A tyrosine on one of the target's helices was the landmark of this site, which also took in an N-terminal strand. The target was DNA-directed RNA polymerase subunit Rpo4 from Ferroplasmaceae, or possibly one domain of it. All structures and binding effects here were computed, and none was measured.

Target sequence: MKITYKTNNEVFNMLSNVEERTPSENDTLAYVEKFLKYDKDADLKQIYNDISKVHKLPREAIVKIIDIKPSSTEELMAILNSYNVAADNKVLDSILDILRVL

Starting design, a 79-residue minibinder: PSALERLLRLARGSLLIFVRKGEPPEVLAPNGRAALERALRADPEARRAIVVVEVDPDDPEDRAVFEAFRATPAGRLYQ

This is the structural model for those sequences.
């Protein structure tokens, strides 16, 4: 069984390309669309990779950081704490700078 | 830990989306609207990660794990 971590944008793009969606697929699409923080066609692969190079993070944590798009060190720290990740202010600022490019 | 135990751990911190392996993908959680609305009410800023789980329809182990998950209390939220 393959487990894959996807951002809200990736799930949106995956489902929006299905021509005849089921009601469950439409419900999922509506859910992720409501919480998109980026242009619907944004390619977030580079952002994911850039964040992964700044600090050692679980893949799920990087996806959550992208989906929430924290704008302050306090918001980012709250996410990291839920994954038991410690980071200093230099790491926090670097991640926030990466997100600001979008 | 077993494949079922891994799914149960993930479901505590993530919204799971089960898809059939193939192109185009097909979402296998037909009761998703009620579960998604409940999850949205509990976490209105959508702070849960989304985890896509591919189920291979030709692999009986994959089918068995998927059905076993849906029979648990956590999996019933997807009905």
């Amino acid at each position: 069984m393959k487990i894959t971590y996807k951002t809200n944008n990736e799930v949106f793009n995956m489902l929006s390309n299905v021509e005849e969606r089921t009601p469950s697929e439409n419900d999922t699409l509506a859910y992720v669309e409501k919480f998109l923080k980026y242009d619907k066609d944004a390619d977030l692969k580079q952002i994911y990779n850039d964040i992964s190079k700044v600090h050692k993070l679980p893949r799920e944590a990087i996806v959550k950081i992208i989906d929430i798009k924290p704008s302050s060190t306090e918001e980012l720290m709250a996410i990291l704490n839920s994954y038991n990740v410690a980071a200093d202010n230099k790491v926090l600022d670097s991640i926030l700078d990466i997100l600001r490019v979008l | 830990p077993s494949a079922l135990e891994r799914l149960l751990r993930l479901a505590r911190g993530s919204l799971l989306i089960f898809v059939r392996k193939g192109e185009p993908p097909e979402v296998l959680a037909p009761n998703g609207r009620a579960a998604l609305e409940r999850a949205l009410r509990a976490d209105p800023e959508a702070r849960r990660a989304i985890v896509v789980v591919e189920v291979d329809p030709d692999d009986p182990e994959d089918r068995a794990v998927f059905e076993a998950f849906r029979a648990t209390p956590a999996g019933r939220l997807y009905q």

Each round modified the best design so far, and its changes were kept only if they improved on it.

Round 1 changed Leu7 to Tyr in the binder's first helix, where the leucine lay against target Met1. The short version: likely worse predicted binding. The tyrosine could not be placed with confidence, so the contacts offered no explanation.

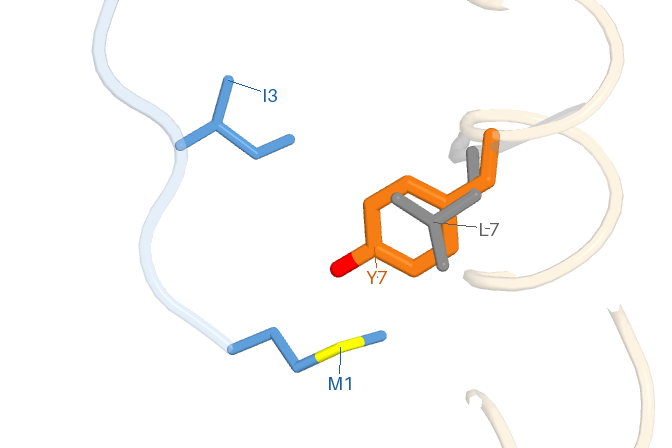
Leu7 to Tyr beside target Met1 and Ile3, with the old side chain gray, the new one orange and target residues blue. Each close-up shows one of several predicted models, with close polar atoms joined by dashes; the text follows the consensus of the predictions, so the two can differ.

Round 2 changed Ala46 to Gly, at a loop position resting on target Phe35. The modelled interaction benefited, and Gly46 was kept. It exchanged that packing for a backbone hydrogen bond to target Lys64. Glycine allows backbone angles that alanine disfavors, which may have helped the loop settle.

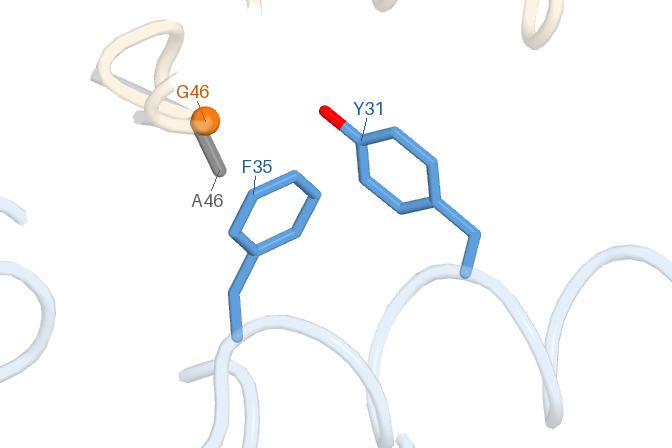
Ala46 to Gly with target Tyr31 and Phe35.

Round 3 changed Ile50 to Phe in the third strand. The isoleucine paired its backbone with target Lys6 and touched target Val11 and Tyr31. Following the change, the complex was predicted to be more stable, and Phe50 was carried forward. The ring retained those contacts and added target Thr28 and Val32, probably filling the largely hydrophobic space between the helices more completely.

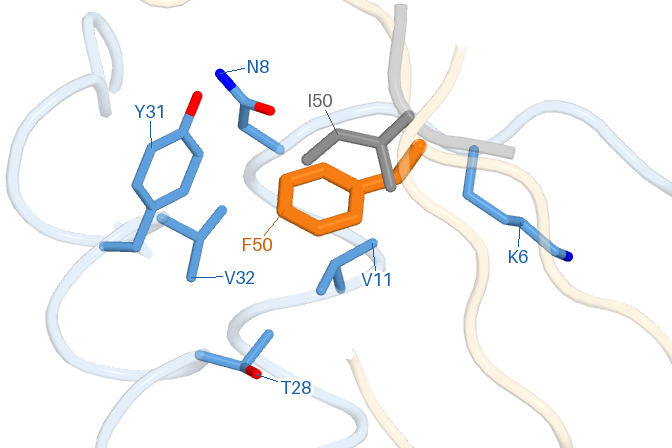
Ile50 to Phe among target Val11, Thr28, Tyr31 and Val32.

Round 4 changed the neighboring Val51, which lay on target Tyr5, to Ile. This yielded a binder expected to grip less firmly than the best design so far. Isoleucine still met Tyr5 and found no new partner, leaving the cause unclear.

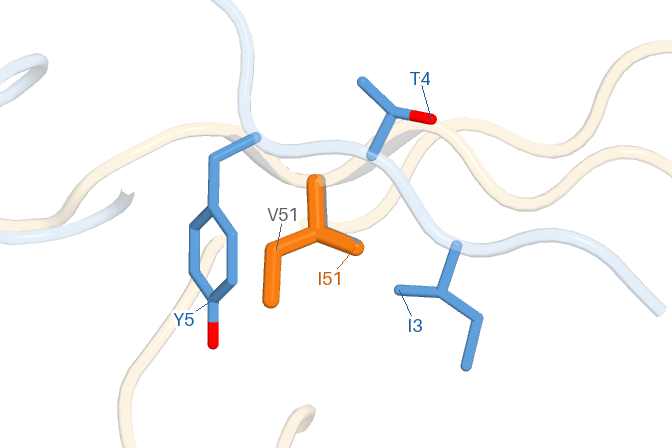
Val51 to Ile with target Ile3, Thr4 and Tyr5.

Round 5 combined Gly46 to Trp with Glu54 to Asp. In this comparison the glycine only grazed target Tyr31, Phe35 and Lys64, while Glu54 in the third strand paired with target Lys2. The prediction, in short: far worse binding. Trp46 leaned on Lys64 and Asp54 kept the pairing. Binder Pro30 and Asn31 lost contacts with target Ser24, Glu25 and Thr28, although binder Leu10 and Ala29 gained some. The bulky indole may have shifted the binder, but neither change was tested alone.

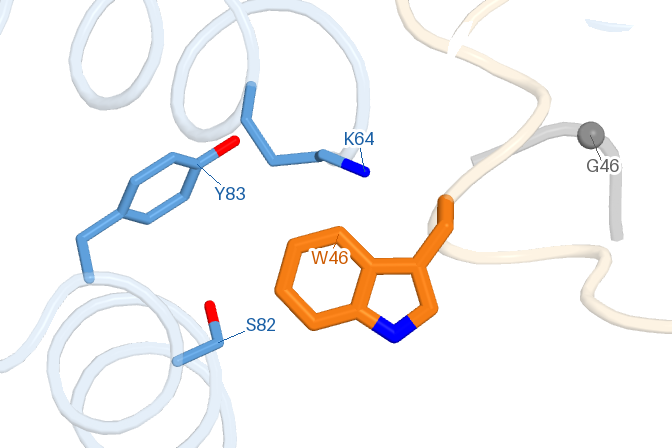
Gly46 to Trp near target Lys64, Ser82 and Tyr83, with the old binder laid onto the new pose.

Round 6 changed Arg47 to Asn. This loop residue packed against target Ile68 and made a backbone hydrogen bond to target Lys64. The predicted interaction was essentially unaffected, so Arg47 stayed. Asparagine preserved both contacts, suggesting that neither needed a long, charged side chain.

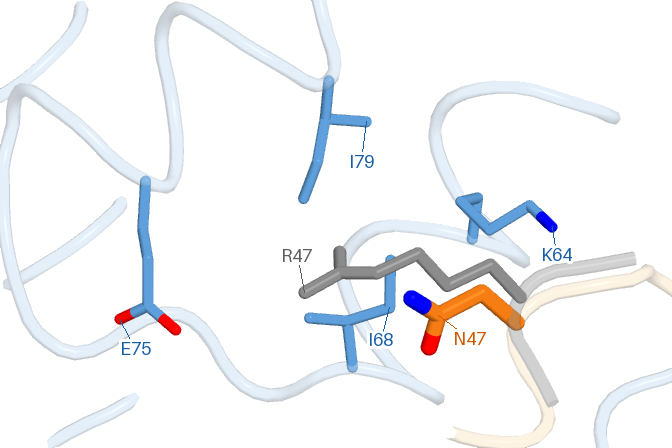
Arg47 to Asn with target Lys64, Ile68 and Glu75.

Round 7 changed Ile17 to Leu in the first strand, where it sat against target Val11 and Met14. Afterwards the modelled complex was less stable. Leucine hardly reached either residue. As the two side chains are isomers, the loss probably came from shape, with isoleucine's branch near the backbone fitting better.

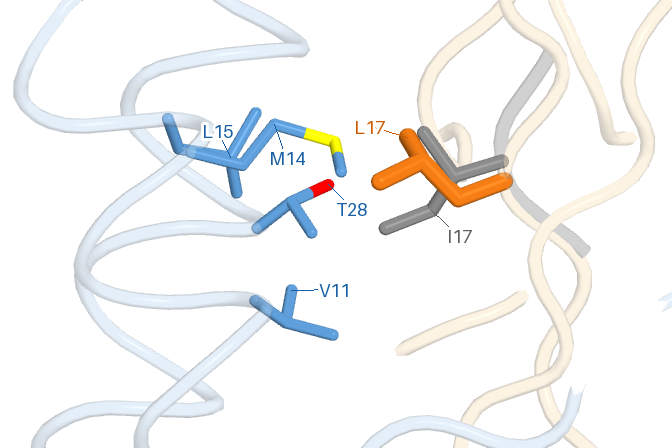
Ile17 to Leu with target Val11, Met14, Leu15 and Thr28.

Round 8 changed Val27 to Asn and Asp62 to Phe. Val27, in the second strand, touched target Met14, Leu15 and Glu25. Asp62, in the third helix, lay against target Met1 and hydrogen-bonded to its backbone. The resulting binder was predicted to grip far less firmly. Neither new residue held a steady contact, and binder Ile17, Ala49 and Val65 lost packing too. Putting an amide on a greasy patch and removing a hydrogen bond acceptor could each have hurt.

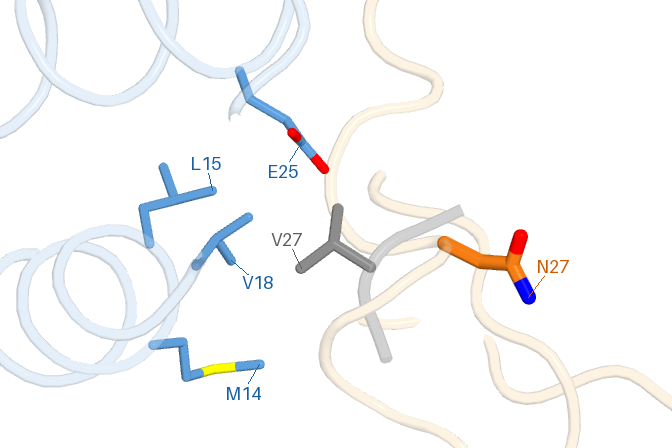
Val27 to Asn with target Met14, Leu15, Val18 and Glu25.

Round 9 paired Arg33 to Lys with Glu45 to Ile. Arg33, in the second helix, formed a salt bridge with target Asp27, and loop residue Glu45 brushed target Phe35. In brief, worse binding was predicted. Lys33 touched Asp27 without the bridge, and Ile45 stayed peripheral. Arginine's forked end may suit that carboxylate better, though the two changes were not separated.

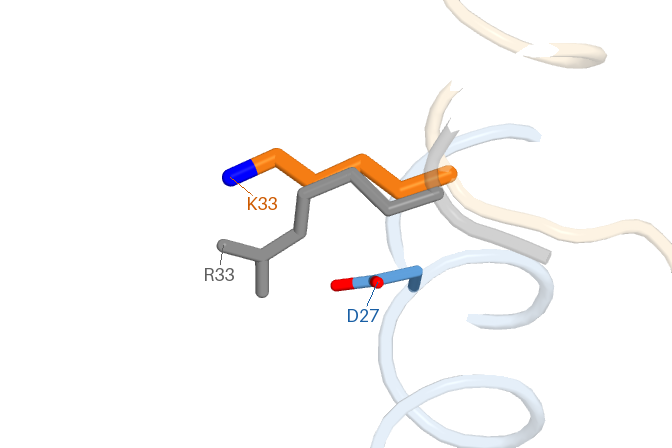
Arg33 to Lys beside target Asp27.

Round 10 changed the binder's Leu15, a first-strand residue lying on target Tyr31, to Asp. The computed interaction suffered badly. Aspartate scarcely met the ring, and binder Pro30 and Asn31 lost contacts as well. A short, charged group is costly to strip of water and was probably a poor partner for this aromatic surface.

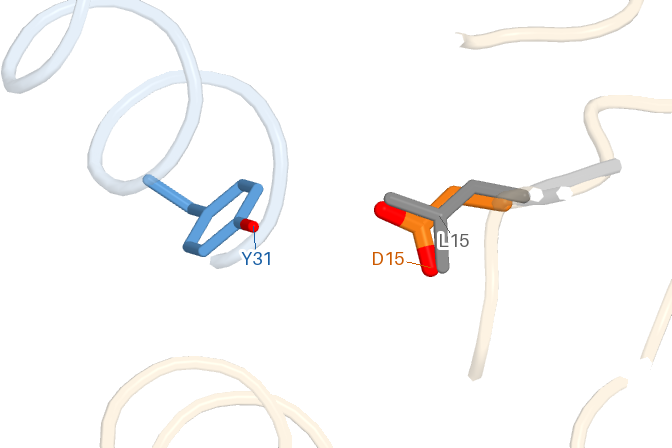
Binder Leu15 to Asp beside target Tyr31.

Round 11 made two loop changes, Gly32 to Ala and Ala49 to Asn. Gly32 skimmed target Ser24, and Ala49 rested on target Tyr5. Following both, the predicted complex was about equally stable, and neither was kept. Ala32 remained marginal, while Asn49 held Tyr5 and added a hydrogen bond to the backbone of target Glu60. That bond may merely have replaced one to water.

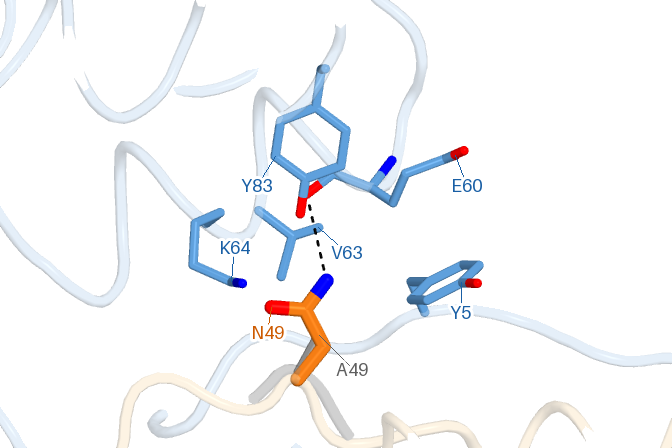
Ala49 to Asn with target Tyr5, Glu60, Val63 and Lys64.

Round 12 changed Val55 to Ile in the third strand, just within reach of target Met1. The variant was expected to grip about as firmly as the best design so far. Isoleucine packed more fully against Met1, but extra contact with a chain terminus apparently counted for little here.

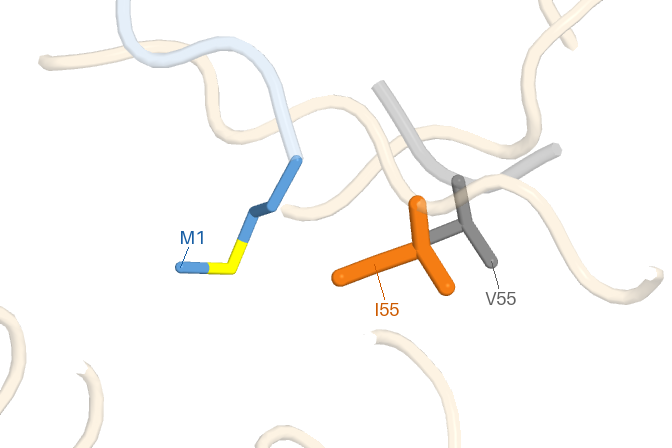
Val55 to Ile beside target Met1.

Round 13 changed Pro30 to Ala, in a loop lying over target Ser24, Glu25 and Thr28. The short version was better predicted binding, and Ala30 was kept. Alanine only grazed Ser24 and Thr28, and binder Asn31 lost its hydrogen bond to Thr28. However, binder Pro25 and Leu40 gained packing with target Met14 and Lys34, respectively. Freeing the loop may have let other parts seat better.

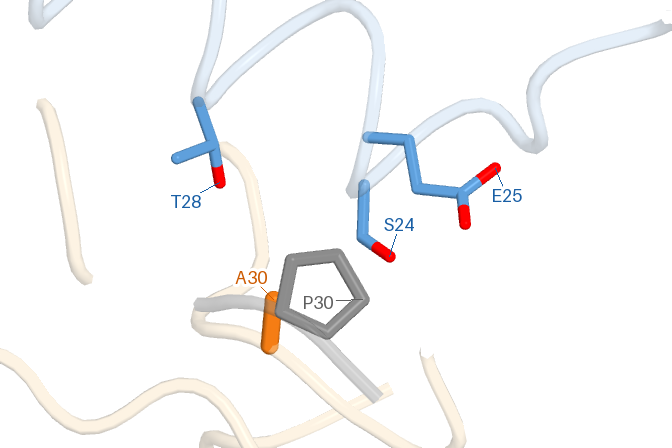
Pro30 to Ala with target Ser24, Glu25 and Thr28.

Round 14 changed Ser14 to Asn, at a loop position in glancing contact with target Tyr5. The modelled interaction was much the same, so serine stayed. Asparagine touched Tyr5 just as lightly, as might be expected of a polar swap at the rim.

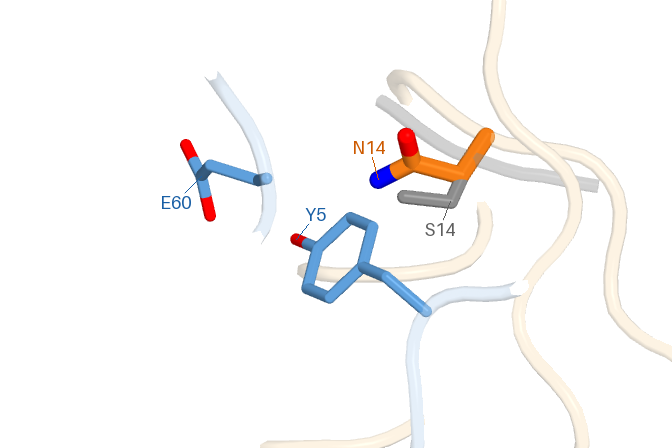
Ser14 to Asn with target Tyr5 and Glu60.

Round 15 changed Phe50 to Glu and Val53 to Tyr, both in the third strand. Phe50 sat among target Val11, Thr28, Tyr31 and Val32, and Val53 against target Met1 and Ile3. With these changes, the computed complex was far less stable. Glu50 kept the backbone pairing but lost Thr28 and Tyr31, while Tyr53 retained valine's partners. Contacts also shifted elsewhere, including a new salt bridge from binder Glu54 to target Lys2. Charge in a hydrophobic pocket was a plausible cause, but Tyr53 may have contributed.

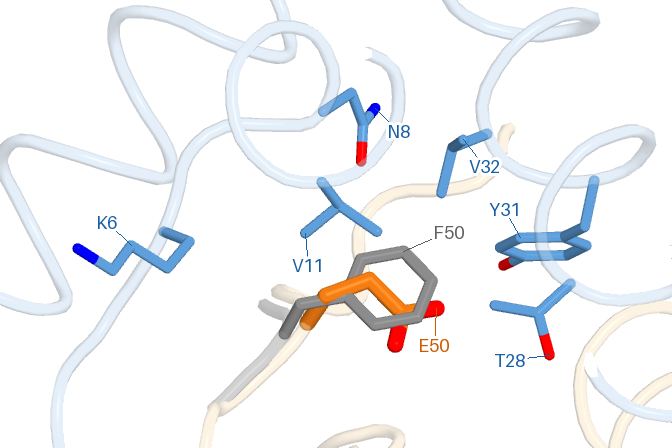
Phe50 to Glu among target Val11, Thr28, Tyr31 and Val32.

Round 16 changed Phe50, in that same pocket, back to Ile. This gave a binder predicted to hold the target less firmly. Isoleucine kept target Lys6, Val11 and Val32 but missed target Thr28 and Tyr31, and binder Leu40 also came off Tyr31. As in round 3, the pocket seemed to prefer the ring's longer reach.

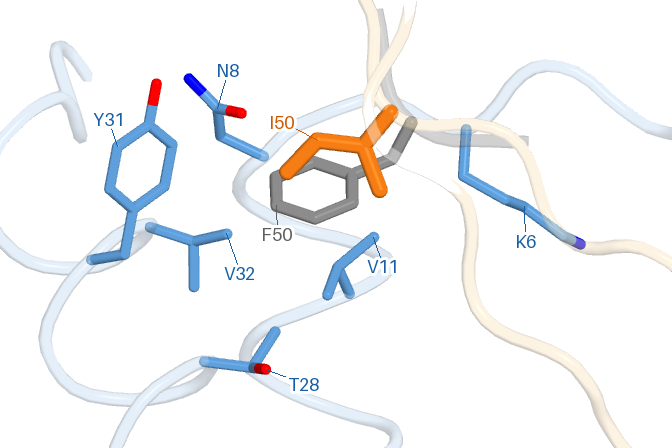
Phe50 to Ile among target Val11, Thr28, Tyr31 and Val32.

Round 17 changed Phe66 to Arg in the third helix, where it only brushed target Met1. In short, binding was predicted to worsen. Arginine was equally remote from Met1. Binder Val27 gained packing, while binder Pro25, Leu40 and Gln79 lost contacts. Such distant effects suggested that the phenylalanine supported the binder's own fold, though the contacts could not establish that.

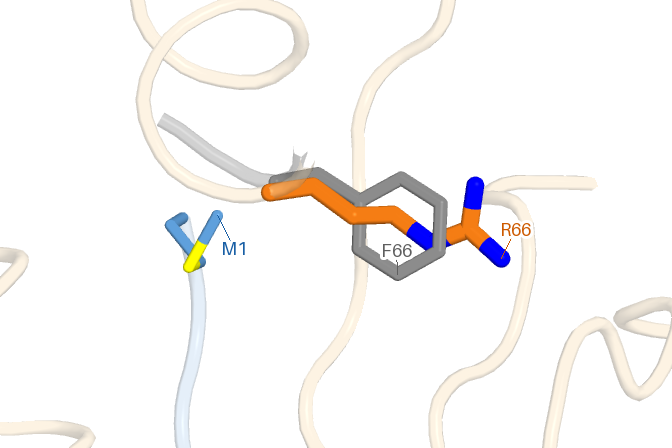
Phe66 to Arg near target Met1.

Round 18 combined Ser14 to Asn with Asn31 to Pro. Both loop residues made only light contact, Ser14 with target Tyr5 and Asn31 with target Ser24 and Thr28. The predicted interaction benefited, and both changes were kept. Asn14 stayed peripheral, whereas Pro31 packed against Thr28 and made a backbone hydrogen bond to it. Binder Ala30 settled onto target Ser24 and Glu25, and binder Arg47 formed a salt bridge with target Glu75, although some packing was lost elsewhere. Since Asn14 alone had been neutral, the proline probably deserved the credit, perhaps by stiffening the loop in a useful shape.

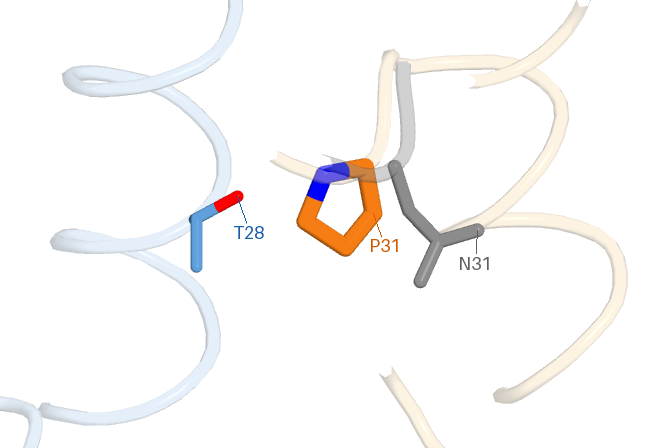
Asn31 to Pro beside target Thr28.

The round 18 design was the best overall, with far better predicted binding than the start and a confidently modelled interface. It carried Ser14 to Asn, Pro30 to Ala, Asn31 to Pro, Ala46 to Gly and Ile50 to Phe.

Final design: PSALERLLRLARGNLLIFVRKGEPPEVLAAPGRAALERALRADPEGRRAFVVVEVDPDDPEDRAVFEAFRATPAGRLYQ

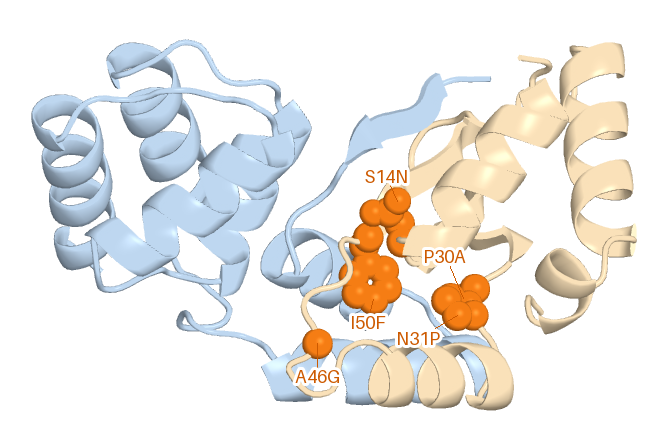
The final complex, with the target pale blue, the binder pale orange and side chains that differ from the start as orange spheres.

The predictions favored a binder that paired a strand with the target's N-terminal strand, through backbone bonds from binder positions 50, 52 and 54 to target Lys6, Thr4 and Lys2. Beside that strand they favored well-fitted hydrophobic side chains: binder Phe50 among target Val11, Thr28, Tyr31 and Val32, binder Leu15 on target Tyr31, binder Ile17 on target Val11 and Met14, and binder Val51 on target Tyr5. The binder's loops did best with glycine at 46, alanine at 30 and proline at 31. Less certainly, because they were changed only in pairs, binder Val27, Arg33 and Asp62 looked worth keeping, for nonpolar packing, a salt bridge and a hydrogen bond, respectively.

The things to avoid in the binder, going by these predictions, were negative charge at 15 and probably 50, tyrosine at 7, arginine at 66, and the assumption that a similar aliphatic residue would serve equally well at 17 or 51.